Designing a nanobody against a C2H2-type domain-containing protein

How does a binder grip a largely helical surface where leucines and alanines lie right beside glutamines, lysines and glutamates? It has to cover the nonpolar side chains while leaving each polar group either a partner or access to water. That is the problem posed by our target, a C2H2-type domain-containing protein from the Terrabacteria group.

The target sequence, which may be one domain of the protein: MCEHCRNIQTWRKFDALKDYLACIAYIQQLAEQGEFELMAEESTCSLEKVKTEDGWADEITAHTVRCKHCGQIFTCVINTWRGSGHFKKGKG

The starting nanobody: QWQLVESGGGLVQAGGSLRLSCTASGFTSDILLTGWYRQTAGNEREWVANILINGPPNYADSVKGRFTISRDNAKNTVYLQMNSLKPEDTAVYYCATRAAEDYAYYTLEKYWGQGTPVTVSS

Predicted complex (target, then binder):
Amino acid sequence: MCEHCRNIQTWRKFDALKDYLACIAYIQQLAEQGEFELMAEESTCSLEKVKTEDGWADEITAHTVRCKHCGQIFTCVINTWRGSGHFKKGKG
Amino acid sequence: QWQLVESGGGLVQAGGSLRLSCTASGFTSDILLTGWYRQTAGNEREWVANILINGPPNYADSVKGRFTISRDNAKNTVYLQMNSLKPEDTAVYYCATRAAEDYAYYTLEKYWGQGTPVTVSS
Repeated sequence: MCEHCRNIQTWRKFDALKDYLACIAYIQQLAEQGEFELMAEESTCSLEKVKTEDGWADEITAHTVRCKHCGQIFTCVINTWRGSGHFKKGKG
Repeated sequence: QWQLVESGGGLVQAGGSLRLSCTASGFTSDILLTGWYRQTAGNEREWVANILINGPPNYADSVKGRFTISRDNAKNTVYLQMNSLKPEDTAVYYCATRAAEDYAYYTLEKYWGQGTPVTVSS
């Protein structure tokens, strides 16, 4: 596993929607740092559109992040109606 | 009205230490992530370190082992302890947060402080 992936924070399980929001903020930070990229084609919506004025954009959302150095995939998945989900290595 | 105030900058000799503080007030939602950035004249802001609301810190390679980020939730303050300072650490240091203050559009906007200058003399 490459050095950039070794220290990635994961969430085995979100305990609340707040954990998902923290995960979104973390993914935005990872992309800003330039070592990871957000895979738009493998994500259900953009990080800016997870919620609309009518509520959450989707019941199930997924955000896929890829390490630019080794290609390792990490996937954030959440059921926004239940507040359950995770951020883990692999496709989700 | 939200506010981020950095403090603790100044002039220090190489090898010395400084502790920067970033105090947040007026935010109506949780601050999800706070980061430190630095900027020299004519350059873009460089990420230094960040800390999640309930998670671990992360550091740029150039500061690992020398800088430590921490938080005090009771004071709404995030600290950057800078040890073994080098002349190349000279910059204006900014804190920034990601929070959902205008959640109507679910944009996790980045909110910036005004900066605190640090000068490390050789």

Every structure here is predicted, and every outcome comes from comparing computed interfaces, with nothing measured. Residues are numbered sequentially along each chain, without an antibody numbering scheme.

At the start, the nanobody meets the target through its three binding loops, CDR1, CDR2 and CDR3, and part of its framework. Each candidate is made from the best design so far and compared with it, and mutations carry forward only when the modelled interface improves.

Candidate 1. We begin in CDR3 with Y106F. The binder's Tyr106 rests against target Leu21, Lys51 and Trp56 and hydrogen-bonds to Lys51. Predicted binding is essentially unchanged. Phenylalanine gives up that bond and trades Trp56 for target Val50, which suggests that the hydroxyl adds little here.

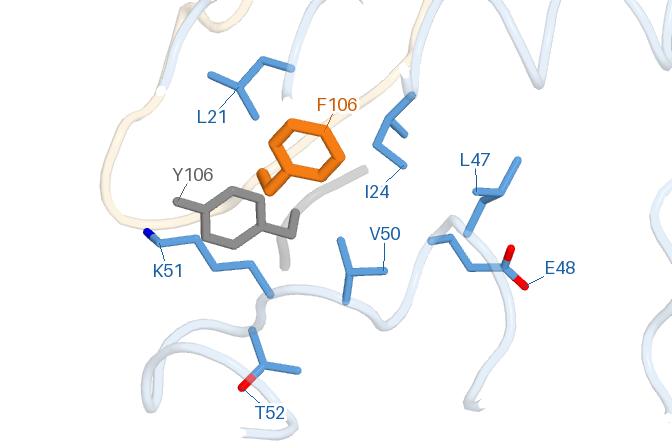
Y106F beside target Leu21, Val50 and Lys51, with the old side chain gray, the new one orange and target residues blue. In every panel, a dashed line is a polar contact in that particular model; the description keeps to bonds found in a majority of the models.

Candidate 2. L33Y/I53T alters two loops. Leu33 in CDR1 lies against Ala25 and Gln29 of the target helix, while Ile53 in CDR2 grazes target Lys18 and Ala22. The modelled interface deteriorates sharply. The nanobody cannot be placed reliably, so we have no new contacts to read. Tyrosine may be too bulky against the helix, but either mutation could be responsible.

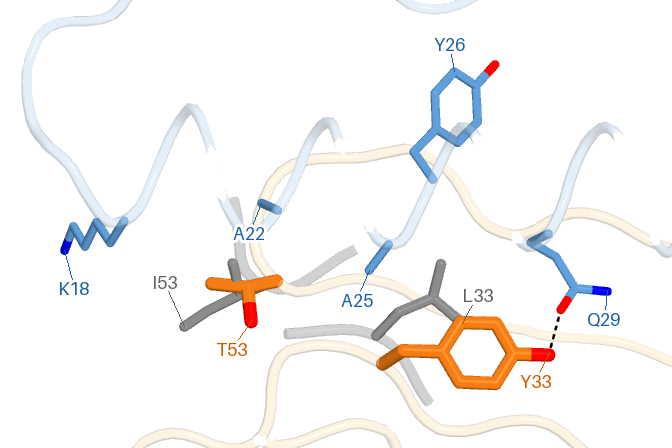
L33Y/I53T with target Lys18, Ala22, Ala25 and Gln29.

Candidate 3. Now consider L32F/R98W. Leu32 in CDR1 covers target Leu21, Ala22 and Ala25. Arg98 in CDR3 lies along target Ala25 and Gln28, hydrogen-bonds to Gln28 and forms a salt bridge with Glu32. The pair is predicted to bind about as tightly as before. Phe32 shifts from Ala25 toward target Lys18, and Trp98 keeps the packing without the polar bonds. Added aromatic surface may offset their loss.

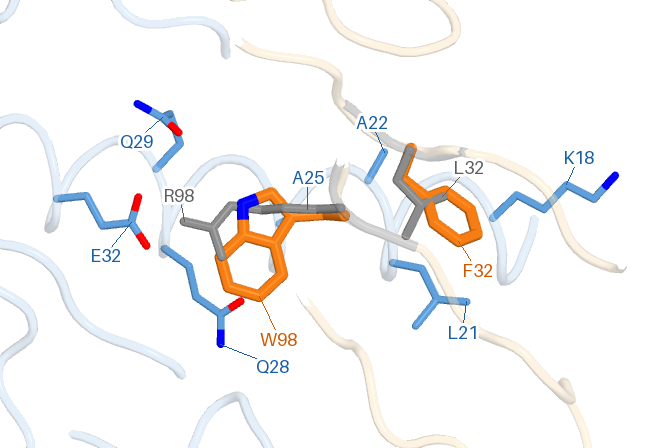
L32F/R98W along target Leu21, Ala25, Gln28 and Glu32.

Candidate 4. Y103I replaces a CDR3 tyrosine that only brushes target Lys51. The modelled interface holds level. Isoleucine finds no lasting partner, and binder Tyr106 loses its hydrogen bond to Lys51, so neither contact seems to matter much in this design.

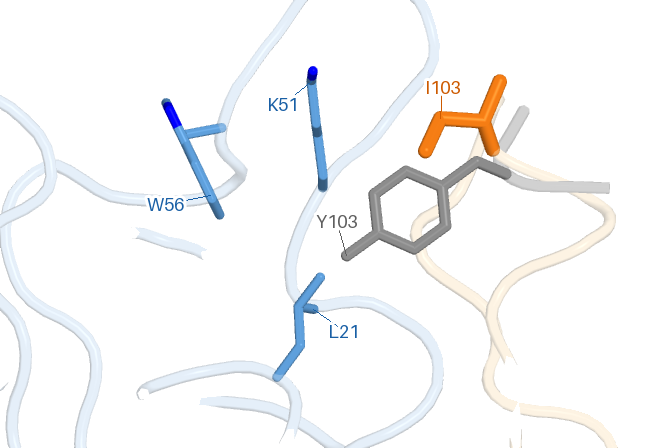
Y103I with target Leu21, Lys51 and Trp56.

Candidate 5. A104S/Y106F changes CDR3's Ala104, at the fringe of target Thr52 and Glu53, along with the tyrosine that meets Leu21, Lys51 and Trp56. Predicted binding stays much the same. Ser104 remains peripheral, while Phe106 contacts target Leu21, Ile24, Val50 and Lys51. The serine probably reaches too little of the target to count.

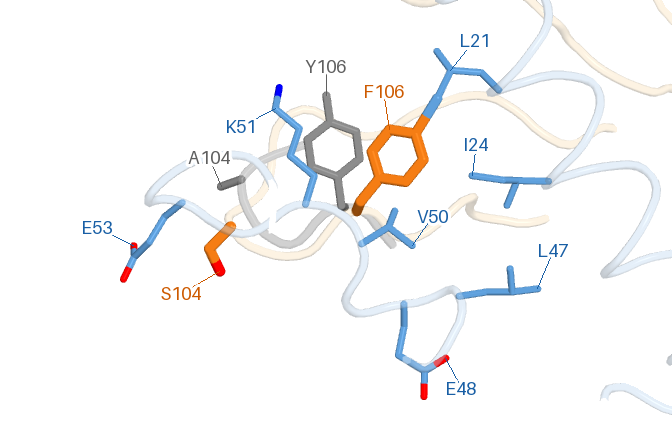
A104S/Y106F near target Leu21, Ile24, Lys51 and Glu53.

Candidate 6. In N58Y/A100V, neither original residue, Asn58 in CDR2 or Ala100 in CDR3, has a steady target contact. This candidate is predicted to bind more tightly, and both mutations carry forward. Tyr58 lightly touches target His4, Asn7 and Gln33, Val100 just reaches Leu21, and binder Trp47 gains a hydrogen bond to Gln33. Larger side chains may extend the interface, though we cannot divide the credit.

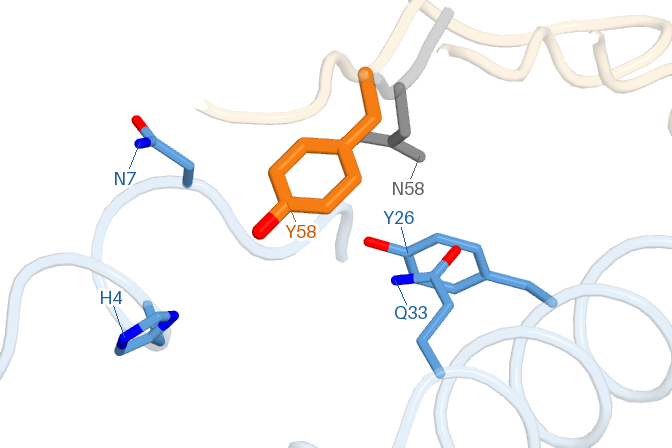
N58Y with target His4, Asn7, Tyr26 and Gln33.

Candidate 7. R98H removes the arginine that now spans target Ala25, Gln28 and Gln29, with a hydrogen bond to Gln29 and the salt bridge to Glu32. The modelled interface deteriorates. Histidine retains only Ala25. Shorter and mostly uncharged, it seems to surrender the polar bonds without offering packing in return.

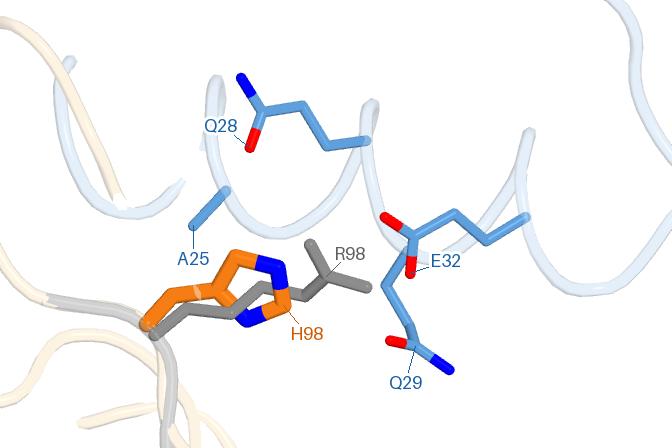
R98H facing target Ala25, Gln28, Gln29 and Glu32.

Candidate 8. N54L/R98Y replaces the same salt-bridging arginine, together with CDR2's Asn54, which skims target Lys18 and Asp19. The result is predicted to bind more weakly. Leu54 hardly reaches Asp19, and Tyr98 meets target Ala25 and Gln28 without the polar bonds. Their loss is a plausible cost, but tryptophan made similar contacts in a neutral pair, so the accompanying mutations or the changed background may matter.

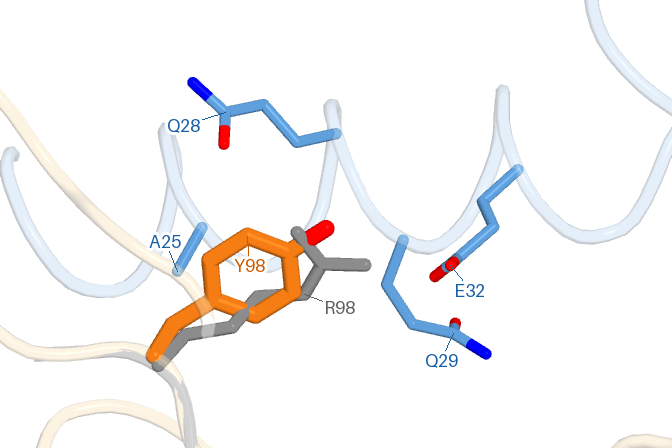
R98Y opposite target Ala25, Gln28, Gln29 and Glu32.

Candidate 9. L52I moves the branch point of a CDR2 leucine nestled among target Gln9, Trp11, Ala22 and Tyr26. We see no real change in predicted binding. Isoleucine keeps all of these but Ala22, so a similar nonpolar side chain apparently serves as well beside the aromatic rings.

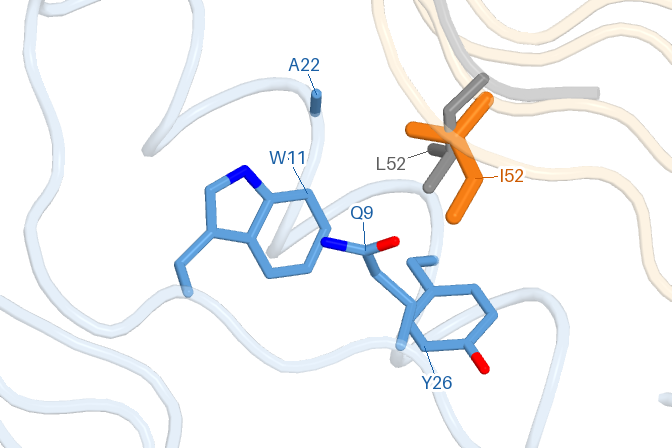
L52I among target Gln9, Trp11, Ala22 and Tyr26.

Candidate 10. L108V shortens a CDR3 side chain that sits on target Ile24 and Ala25. The modelled interface improves, making this the best design so far. Valine keeps both contacts, adds target Gln28 and hydrogen-bonds to it through the binder's backbone. Binder Val100 also settles onto target Leu21. The smaller side chain may let the loop approach the helix more closely.

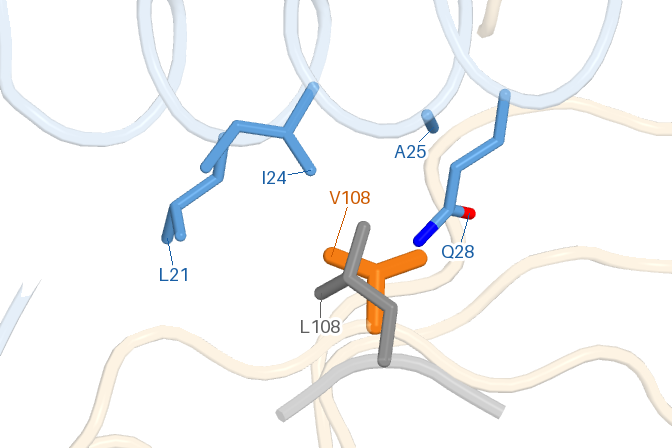
L108V against target Leu21, Ile24, Ala25 and Gln28.

Candidate 11. V108Y puts an aromatic ring in place of that valine on target Ile24, Ala25 and Gln28. It is predicted to bind far more weakly. Tyrosine hydrogen-bonds to Gln28 and the backbone of Ile24, but valine's backbone bond is gone, as are bonds from binder Tyr37 to target Glu32 and binder Arg98 to Gln28. Its bulk probably disturbs more than its new bonds repay.

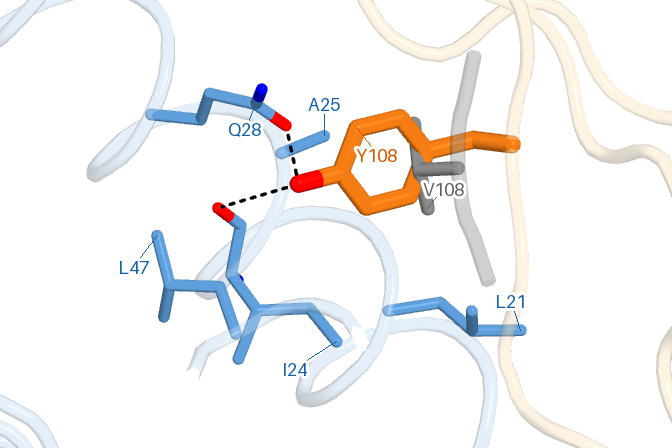
V108Y with target Ile24, Ala25, Gln28 and Leu47.

Candidate 12. Next is L32I/Y106L. Binder Leu32 covers target Leu21, Ala22 and Ala25, while Tyr106 now occupies a pocket formed by target Leu17, Tyr20, Leu21, Val50, Lys51 and Trp56. The modelled interface improves, and both mutations are kept. Leu106 reaches the same pocket residues, whereas Ile32 loses Leu21 and binder Asp30 loses its salt bridge to target Lys18. Leucine may suit the largely nonpolar pocket better, though this pair alone cannot establish that.

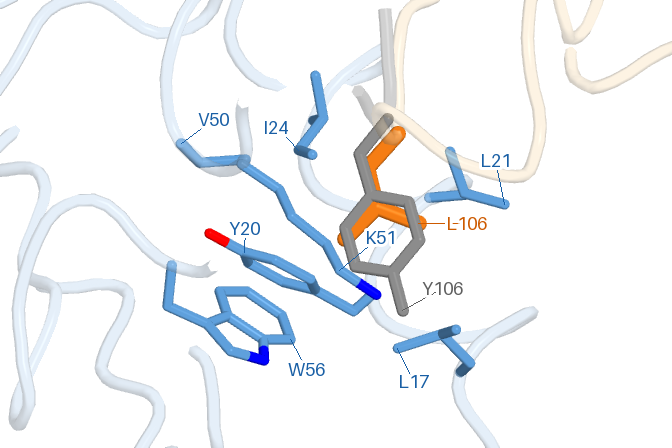
Y106L amid target Leu17, Tyr20, Leu21, Val50 and Trp56.

Candidate 13. L52Q brings an amide to the CDR2 position where leucine currently touches target Gln9 and Tyr26. The modelled interface deteriorates badly. Glutamine hydrogen-bonds to Gln9 but loses the packing, and binder Leu33 and Pro56 lose contact with Tyr26 and Gln9, respectively. A bond that water could also supply seems poor compensation for nonpolar contact.

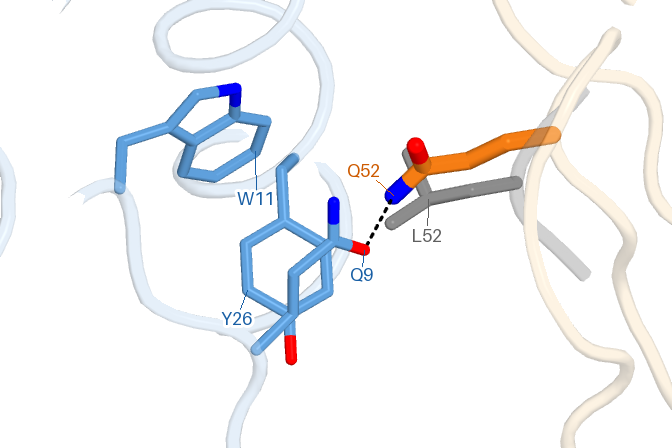
L52Q beside target Gln9, Trp11 and Tyr26.

Candidate 14. N50H/L106E changes CDR2's Asn50, which leans on target Gln29, and the leucine in the pocket between target Leu21 and Trp56. This candidate is predicted to bind much more weakly. No dependable bound arrangement emerges. Burying a carboxylate among nonpolar side chains is a likely penalty, even with target Lys51 nearby, but the histidine may also contribute.

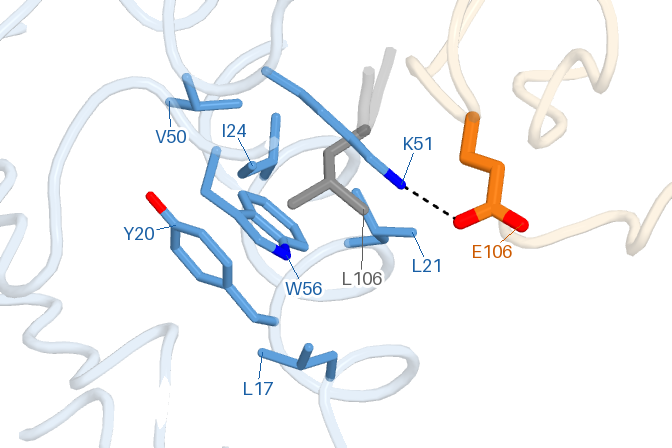
L106E with target Leu17, Leu21, Lys51 and Trp56.

Candidate 15. I32L returns leucine to CDR1, where isoleucine touches target Ala22 and Ala25. The nanobody is predicted to bind more tightly, and the mutation stays. Leu32 regains target Leu21, and binder Asp30 recovers its salt bridge with target Lys18, perhaps because leucine's shape fits the helix better. This design differs from candidate 10 only by Y106L, so we can now credit that mutation with a gain of its own.

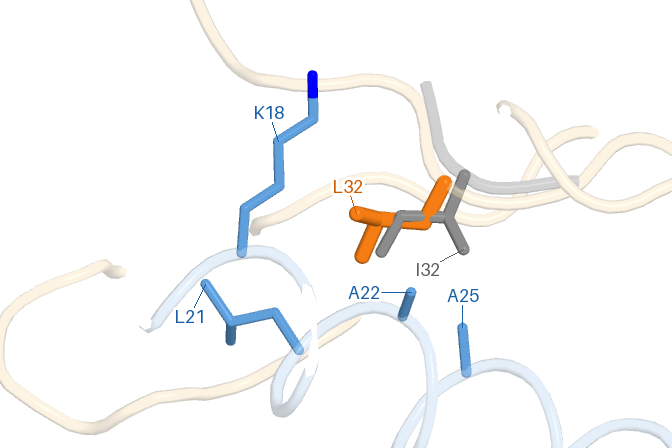
I32L along target Lys18, Leu21, Ala22 and Ala25.

Candidate 16. Y103F takes the hydroxyl from a CDR3 tyrosine that by now rests on target Leu21. The modelled interface deteriorates. Phenylalanine only grazes Leu21 and Lys51, and binder Tyr58 loses its hold on target His4 and Gln33. Isoleucine was tolerated when position 103 made little contact, so its importance may depend on the surrounding loop. The contacts do not explain the hydroxyl's role.

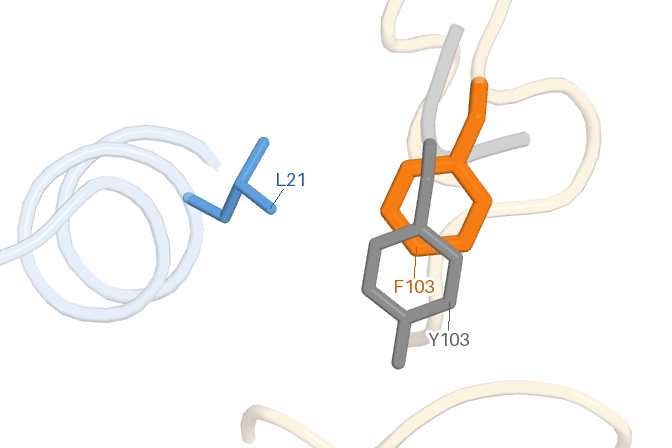
Y103F next to target Leu21.

Candidate 17. V108P introduces proline where valine meets target Ile24 and Ala25 and bonds through its backbone to Gln28. The design is predicted to bind far more weakly. Proline preserves those contacts, so they cannot explain the drop. Farther away, binder Tyr58 loses packing against target His4, Asn7 and Ile8. Possibly the constrained backbone changes how the whole nanobody sits.

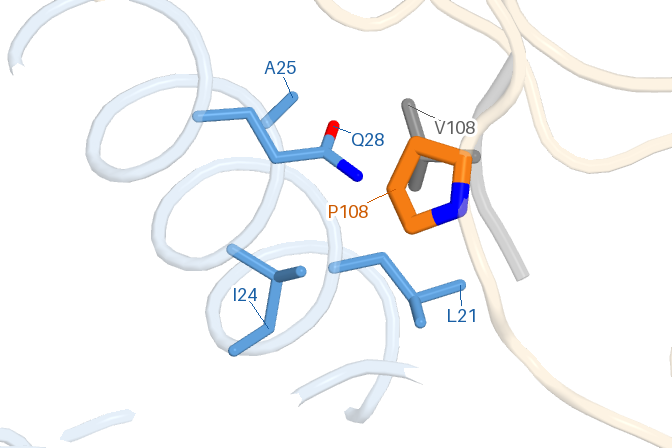
V108P facing target Leu21, Ile24, Ala25 and Gln28.

Candidate 18. L52P/L106Y replaces two binder leucines, one against target Gln9, Trp11 and Tyr26, the other in the pocket by target Trp56. The modelled interface deteriorates. Pro52 holds only Tyr26, Tyr106 keeps the pocket contacts, and binder Val108 loses its backbone bond to target Gln28. Both mutations may cost something, given the reduced packing at 52 and leucine's earlier advantage at 106.

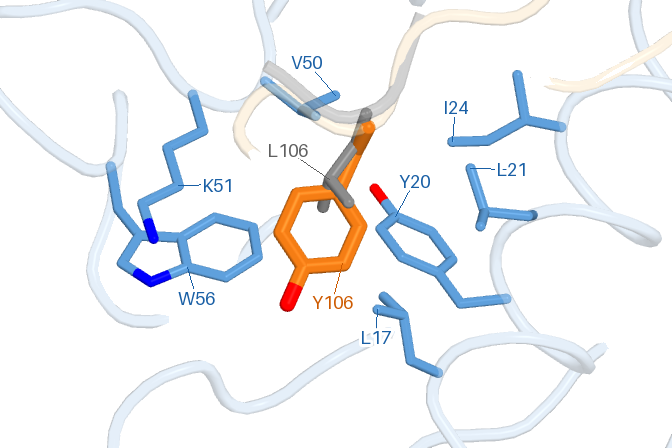
L106Y among target Leu17, Tyr20, Leu21, Val50 and Trp56.

The best design overall is candidate 15, which carries N58Y/A100V/Y106L/L108V. Its interface is modelled with confidence, and it is predicted to bind far more tightly than the starting nanobody.

Its sequence: QWQLVESGGGLVQAGGSLRLSCTASGFTSDILLTGWYRQTAGNEREWVANILINGPPYYADSVKGRFTISRDNAKNTVYLQMNSLKPEDTAVYYCATRAVEDYAYLTVEKYWGQGTPVTVSS

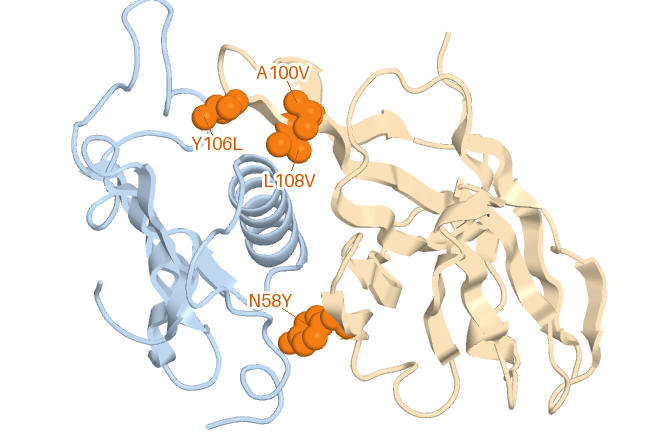
The whole final complex, with the target pale blue, the binder pale orange and side chains that differ from the start as orange spheres.

So what does this target want? The predictions favor well-fitted aliphatic side chains along the helix that carries target Leu21 and Ala25: binder Leu32 and Leu33, a compact Val108 whose backbone bonds to target Gln28, and Leu106 in the adjoining pocket. Beside target Trp11 and Tyr26, they favor leucine or isoleucine at binder position 52. Binder Tyr58 and Val100 help as a pair, and Tyr103 is worth keeping once it reaches target Leu21.

The polar side of the helix is met by binder Tyr37, Arg98 and Lys110, all converging on target Glu32. Of these, only position 98 is varied, and no candidate that replaces its arginine comes out ahead.

The predictions argue against tyrosine or proline at binder position 108, glutamine at 52 and histidine at 98. Less certainly, because they come paired with other mutations, they also disfavor tyrosine at 33, proline at 52 and glutamate at 106. On this surface, they reward a close nonpolar fit over a new hydrogen bond that disturbs its neighbors.